Designing a minibinder against a bacterial tRNA adenosine deaminase

The target is bacterial tRNA(adenine(34)) deaminase, the enzyme that converts adenosine to inosine at the wobble position of tRNA. The site considered here is a surface formed mostly by helices, with contributions from a strand and nearby loops.

Target sequence: MQHEDFMREAVALARANVEAGGRPFGAVLVRDGQVIARAANEIHLDQDPTGHAELLAIRRASRALGSPRLDGCVIYASGHPCPMCLAAMHLCGVSAVYFAYSNEDGEAFGLSTAPVYAQMALPPREQALPMRPLRPRGEEGLYDLWRQRRA

Starting binder, 90 residues: DSFYDEALRELERMRDGSGAYSRFYREFSRFLDELRRELYGVSSRRERRRIAYRLFVEFMAELYVENPEDYERYYRFLSRFLDRLLDYLR

In silico complex, binder last:
């Protein structure tokens, strides 16, 4: 089955990544039955906390297609997407995502992002990360400027 | 470059006359050629390491999917190679 074949690739990327010293996460991004991008978790390579497999696959696919929109693309992620990666999928318009291993599967191994999902379910003011508005005095009209320039 | 030649010489010491060895040698040689091509003209150490890592992980993943017996036979060799490669590109 074609979905299973793409997921098998994502899992193979995760397996190879473990052998390469990385975390067990891989992703494959597909459009019209064609693999557009492949990635594994690369956090350990550059100490980049955003180096998740799904996010890297999105970035590579956007470059390959020349578009920040990924409408019609499907992601096959070996593990359940974290909130960062899921948000990226919404922002770029990915049509669907499949995953092989749940957050529950990963919990005993320290691989679950369930605690971050729990924070995201709270109103922003109730989250553990303090977030406050702070506009510099005299900075009005920035978005009017942007609208004027993009025309 | 002597780095790539040395990698092939290490693999040649594992020669056992099998079709699996011949197949892997061919695929690994092809991978090394691709790696050299993709790194050509790339001056940034960071970008060279990112390209090398991506190509390596893709090679291992493809090997696992297409020929899991070869993967099991050679993954330790490949792991050692990666360590040397990333050190070489430091």

Along one helical stretch of the site, the target's Ala12, Leu13, Ala16 and Ala20 lie among the polar Arg8, Glu9, Arg15, Asn17 and Glu19. A second region places His44 and Leu45 beside the acidic Glu42, Asp46 and Asp48, while Arg38, Arg59 and Arg60 add positive charge.

All structures are computed, and every effect described reflects how a model rates the predicted interface, with nothing measured. Each candidate is made by editing the running best, which at first is the starting binder.

1. Arg50 to Asp together with Tyr53 to His ranks worse than the running best. In the binder's third helix, Arg50 forms salt bridges with the target's Glu42, Asp46 and Asp48; aspartate loses them and puts a negative charge beside Asp46. Histidine at 53 keeps the hydrogen bond to target His44 and the contact with Leu45, but gives up those to Asn17, Ala20 and Glu42. Binder Arg49 gains contacts with target Leu45 and Asp46, apparently too little to compensate. Either edit could be responsible, and neither is kept.

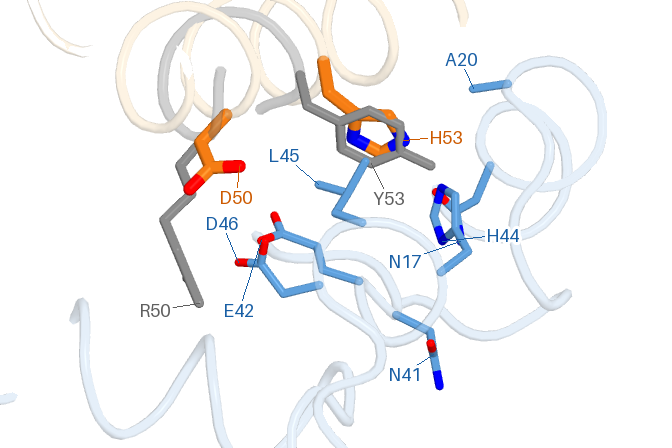
Arg50 to Asp and Tyr53 to His, with old side chains in gray, new ones in orange, and target residues including Asn17, Glu42, His44 and Asp46 in blue. Only one of the repeated predictions is pictured each time, with dashes for its possible hydrogen bonds; the discussion ignores those that don't recur across predictions.

2. Ala61 to Val scores far below the running best. Both side chains sit against the target's Ala12 and Leu13, but with valine the binder's Tyr64 loses its hydrogen bond to target Arg15. The likely explanation is that the two helices approach closely here, so a branched side chain disturbs the fit a turn away. Alanine stays.

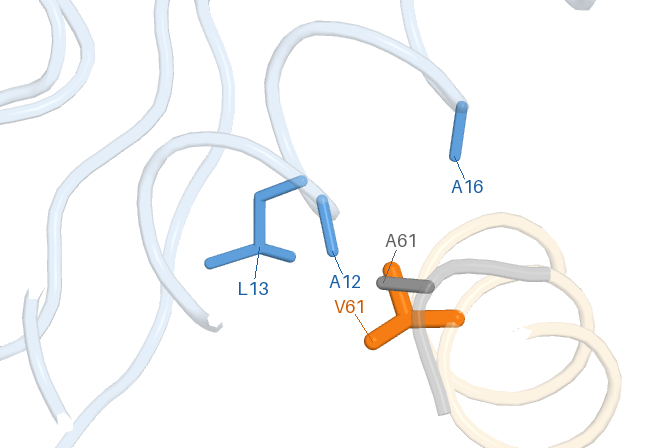
Ala61 to Val beside the target's Ala12, Leu13 and Ala16.

3. Arg54 to Glu with Tyr71 to Asn is predicted to be harmful. Binder Arg54 lies against target Arg60 despite their like charges, and glutamate turns that pairing into a salt bridge. In the fourth helix, however, asparagine drops Tyr71's light contacts with target Arg15, Ala16 and Glu19, and binder Tyr75 loses its packing against Glu19. A new salt bridge thus does not guarantee a better design, though the effects of the two edits cannot be separated.

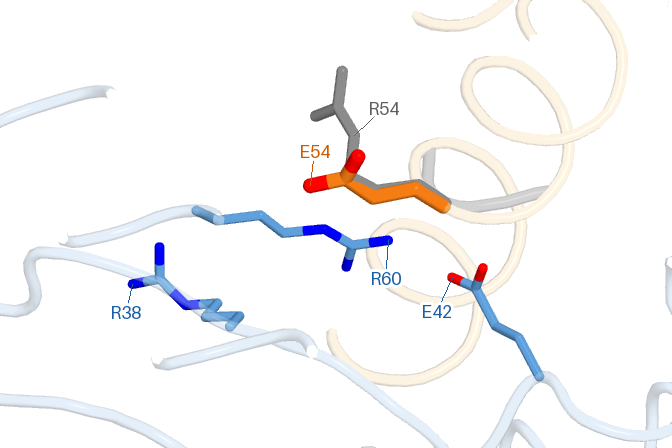
Arg54 to Glu with the target's Arg38, Glu42 and Arg60.

4. The candidate carrying Tyr53 to Phe and Leu86 to Phe ranks worse. Without its hydroxyl, the ring at 53 still rests against the target's Ala20, His44 and Leu45, but the hydrogen bonds to Asn17 and His44 are gone. Phe86 fails to maintain leucine's contact with target Leu45. Elsewhere, binder Val57 settles against target Ala16 and Asn17, while binder Met60 loses its packing with Glu19. Both edits plausibly contribute, and both are dropped.

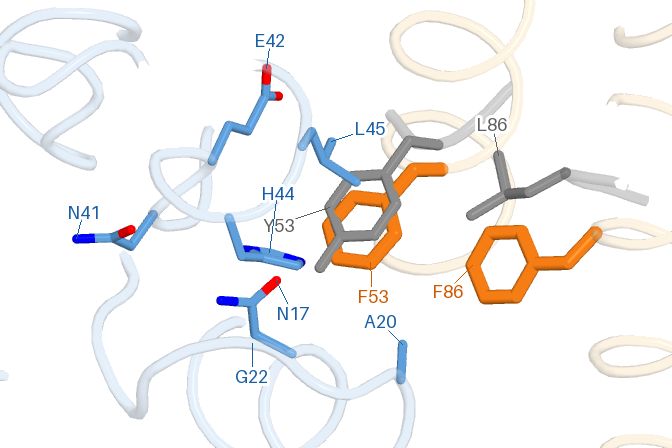
Tyr53 to Phe and Leu86 to Phe among target residues including Asn17, Ala20, His44 and Leu45.

5. Glu58 to Arg scores below the running best. The glutamate, in the binder's third helix, only grazes the target's Leu13 and Arg38. Arginine makes fuller contact with Arg38 but brings two positive charges together, and the repulsion probably outweighs the added packing.

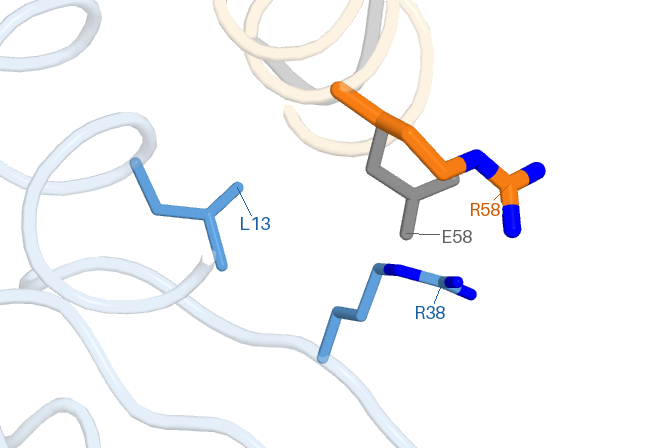
Glu58 to Arg near the target's Leu13 and Arg38.

6. Val57 to Tyr with Glu58 to Gln ranks far worse. Binder Val57 lies centrally, within light reach of the target's Leu13, Ala16, Asn17, Ala20 and Ala40. The edited binder cannot be placed on the target with confidence, so its contacts are unknown. Crowding by the large tyrosine is a reasonable guess, although the loss of negative charge near target Arg38 may also matter.

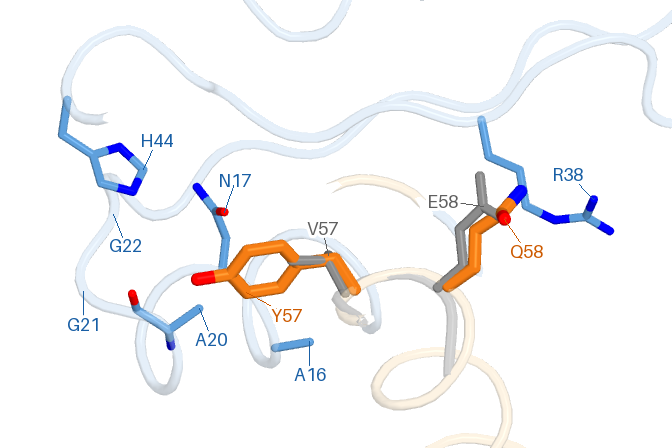
Val57 to Tyr and Glu58 to Gln laid onto the earlier design's pose, with target residues including Ala16, Asn17, Ala20 and Arg38.

7. Tyr71 to Leu is predicted to be harmful. The binder's tyrosine brushes the target's Arg15, Ala16 and Glu19, whereas leucine retains only a faint contact with Glu19. Binder Val57 gains packing against target Ala16. These small shifts do not clearly explain the result, and the edit is not kept.

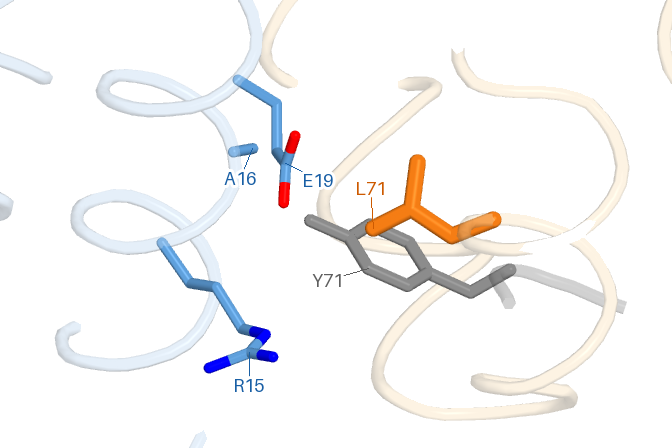
Tyr71 to Leu beside the target's Arg15, Ala16 and Glu19.

8. With Arg50 to Tyr, the candidate ranks worse. Tyrosine lies against the target's Glu42, Leu45 and Asp46 and forms a hydrogen bond with Asp46, but the salt bridges to Glu42, Asp46 and Asp48 disappear. Together with candidate 1, this suggests that the acidic patch prefers a positive partner even to a neutral one that fits well.

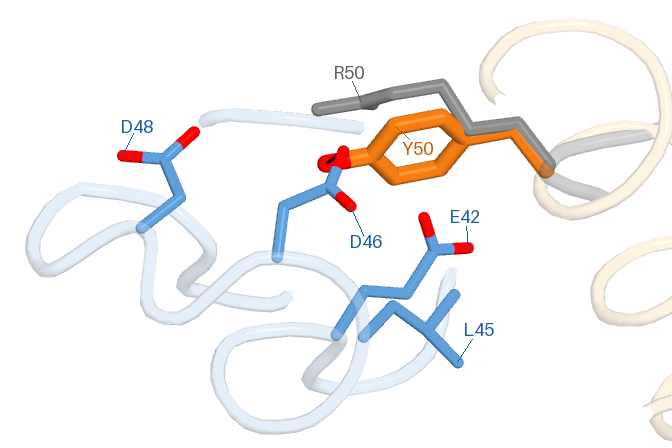
Arg50 to Tyr with the target's Glu42, Leu45, Asp46 and Asp48.

9. Tyr71 to Gly with Leu86 to Tyr scores about level with the running best. Glycine makes no lasting target contact, and Tyr86 trades packing against target Leu45 for a glancing contact with Ala20. Binder Tyr64 loses its hydrogen bond to target Arg15 but gains contact with Ala16. The contacts do not explain why this pair is tolerated when leucine at 71 is not. The running best is unchanged.

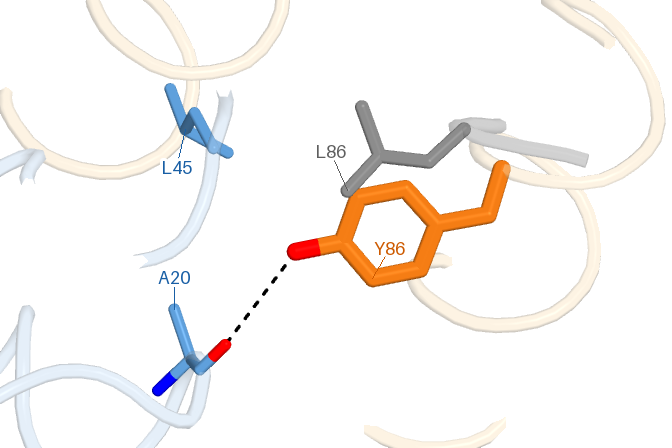
Leu86 to Tyr near the target's Ala20 and Leu45.

10. Met60 to Asn with Val65 to Asn ranks worse. Binder Met60 extends to the target's Glu19, while the shorter asparagine only skims Ala16. At 65, the contacts with target Arg8 and Ala12 remain marginal, now joined by Glu9. Replacing nonpolar side chains with amides that find no hydrogen bond on the target is a plausible cost, though neither edit is tested alone.

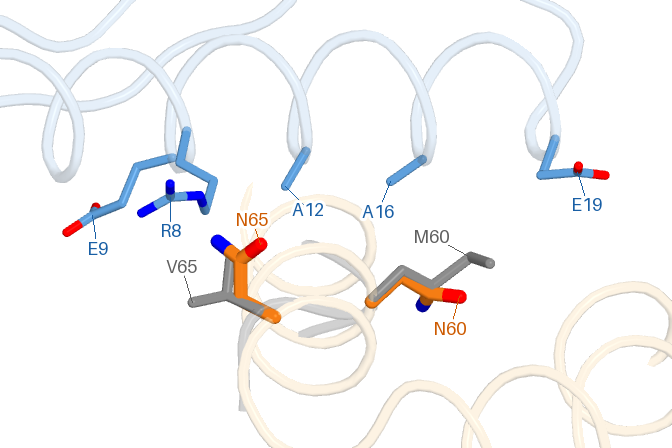
Met60 to Asn and Val65 to Asn with the target's Arg8, Glu9, Ala12, Ala16 and Glu19.

11. Tyr75 to Val scores above the running best. This position in the binder's fourth helix rests against the target's Glu19 both before and after the edit, so the contacts offer no clear reason. Perhaps the smaller side chain lets the helix sit more comfortably. Val75 is carried forward, and this candidate becomes the running best.

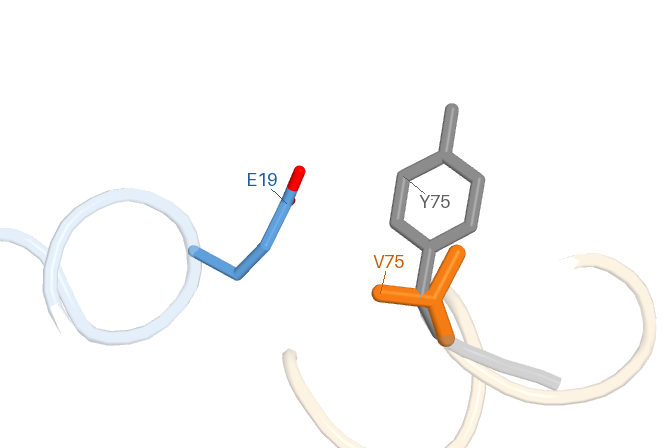
Tyr75 to Val beside the target's Glu19.

12. Arg49 to Phe with Tyr53 to Phe ranks far worse than the new running best. Binder position 49 stays at the fringe of target Leu45, while Phe53 again lacks the hydrogen bonds to target Asn17 and His44. The binder also loses the contacts of its Glu58 with Arg38 and its Leu86 with Leu45, along with a hydrogen bond from its Ser79 to the backbone of Glu19. New packing by binder Phe56 and Val57 does not rescue it. The edit shared with candidate 4 points to the tyrosine hydroxyl, without isolating it.

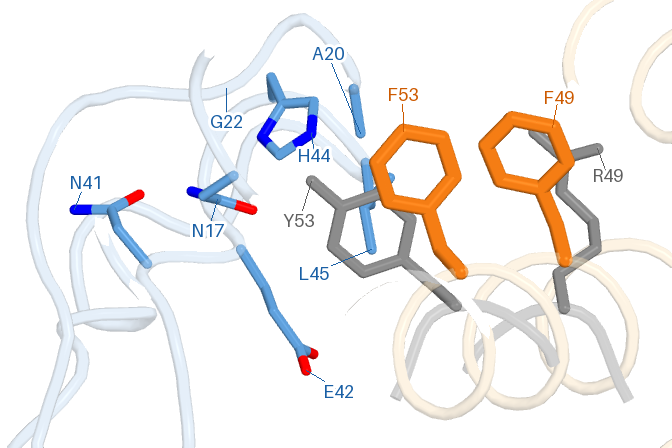
Arg49 to Phe and Tyr53 to Phe among target residues including Asn17, Ala20, His44 and Leu45.

13. Arg46 to Tyr with Tyr53 to Leu is predicted to be very harmful. Binder Arg46 exchanges its salt bridge to target Asp46 for a slight touch on Leu45. Leucine at 53 has neither a ring nor a hydroxyl, and of its former target partners keeps only Leu45. Binder Phe56 and Val57 again gain packing, while Glu58, Tyr71 and Ser79 lose contacts. Weakening two polar attachments at once may explain the size of the fall.

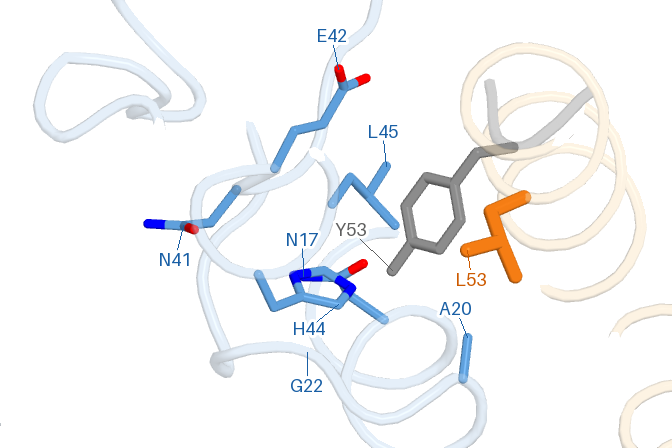
Tyr53 to Leu with target residues including Asn17, Ala20, Glu42, His44 and Leu45.

14. Tyr53 to Asn combined with Glu58 to Arg scores below the running best. Asparagine can form hydrogen bonds, but it seems too short to reproduce those of tyrosine and contacts only target Leu45. Arg58 again sets a positive charge near target Arg38, as in candidate 5. Binder Val57 gains contact with target Ala16, but binder Ser79 and Leu86 lose their holds on Glu19 and Leu45, respectively. Neither edit is kept.

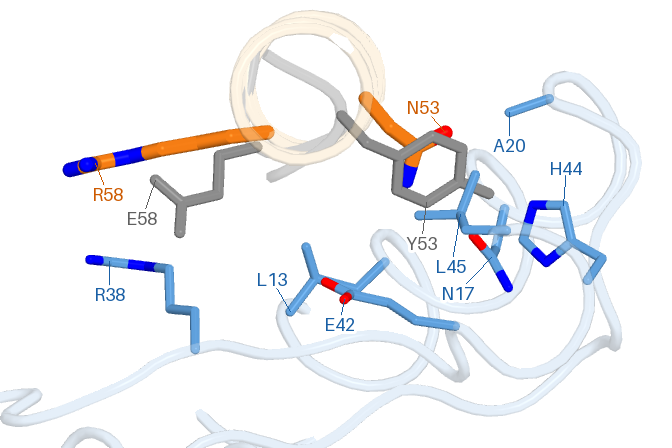
Tyr53 to Asn and Glu58 to Arg with target residues including Asn17, Arg38, His44 and Leu45.

15. Asp33 to Arg is predicted to be harmless, ranking about the same as the running best. The position lies in the binder's second helix, where neither side chain makes a lasting contact with the target. That probably explains why even a charge reversal matters so little. The edit is not carried forward.

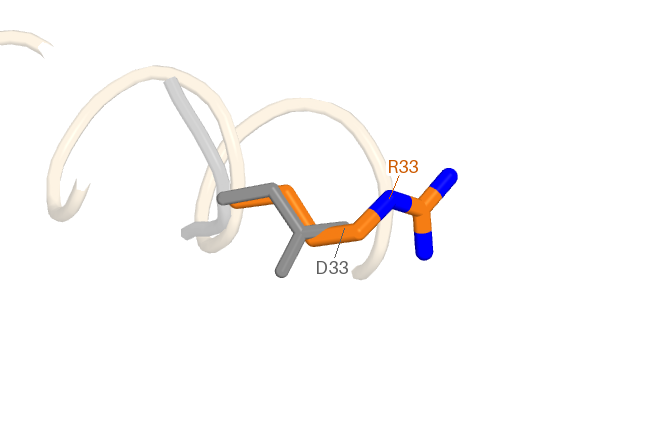
Asp33 to Arg, with no target residue close enough to be drawn.

16. Val65 to Leu with Ser79 to Val ranks better. Where binder Val65 only approaches the target's Arg8, Glu9 and Ala12, the longer leucine settles against them. Val79 replaces serine's hydrogen bond to the backbone of target Glu19 with packing against that residue. Binder Tyr64 loses contact with target Ala12, and binder Arg50 comes near the like-charged target Arg59. Improved nonpolar contact probably outweighs these costs, since even charged residues offer carbon atoms to lean on, but the credit cannot be divided between the edits. Both are kept.

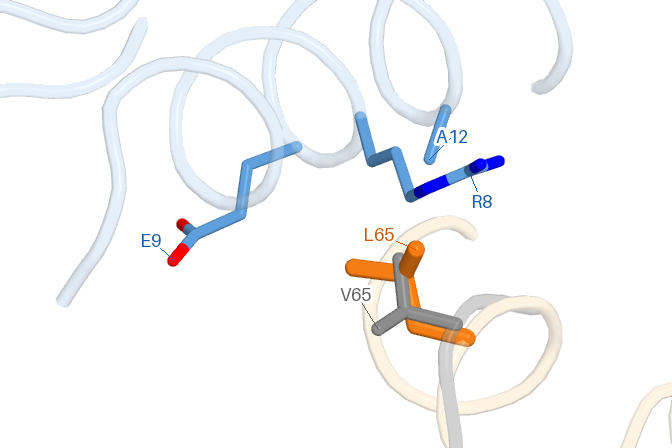
Val65 to Leu beside the target's Arg8, Glu9 and Ala12.

The best design overall is candidate 16, which carries Val65 to Leu, Tyr75 to Val and Ser79 to Val. It ranks far better than the starting binder, and its interface is predicted with confidence.

Final sequence: DSFYDEALRELERMRDGSGAYSRFYREFSRFLDELRRELYGVSSRRERRRIAYRLFVEFMAELYLENPEDYERYVRFLVRFLDRLLDYLR

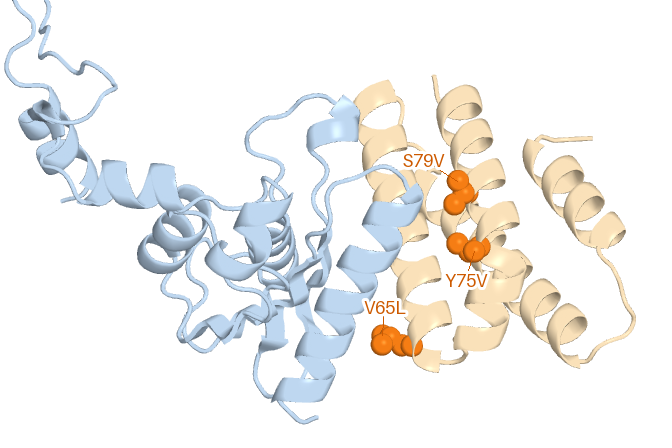
The whole final complex, with the target in pale blue, the binder in pale orange and the side chains that differ from the start as orange spheres.

Against this target, the predictions favor a binder whose third helix carries most of the interface. Arginines at 46 and 50 meet the target's acidic patch of Glu42, Asp46 and Asp48, with the evidence clearest for 50. Tyrosine at 53 combines ring packing with hydrogen bonds to target Asn17 and His44; every candidate that replaces it ranks worse, though each also carries another edit. Along the target's helix, the favored binder residues are nonpolar and sized to the gap: compact Val57 and Ala61 near Leu13, and longer Met60 and Leu65 reaching to Glu19 and the Arg8 region. Binder Tyr64 and Tyr71 lie against target Arg15. The fourth helix adds Val75 and Val79 against target Glu19, Leu82 against Ala20 and Leu86 against Leu45.

The predictions disfavor extra bulk at binder position 61 and probably 57, loss of the positive charge at 50, and a positive charge at 58 facing target Arg38. They also count against leucine at 71 and the paired asparagines at 60 and 65. What they favor is keeping the polar contacts of Arg46, Arg50 and Tyr53 while adjusting nonpolar side chains at the edges of the interface.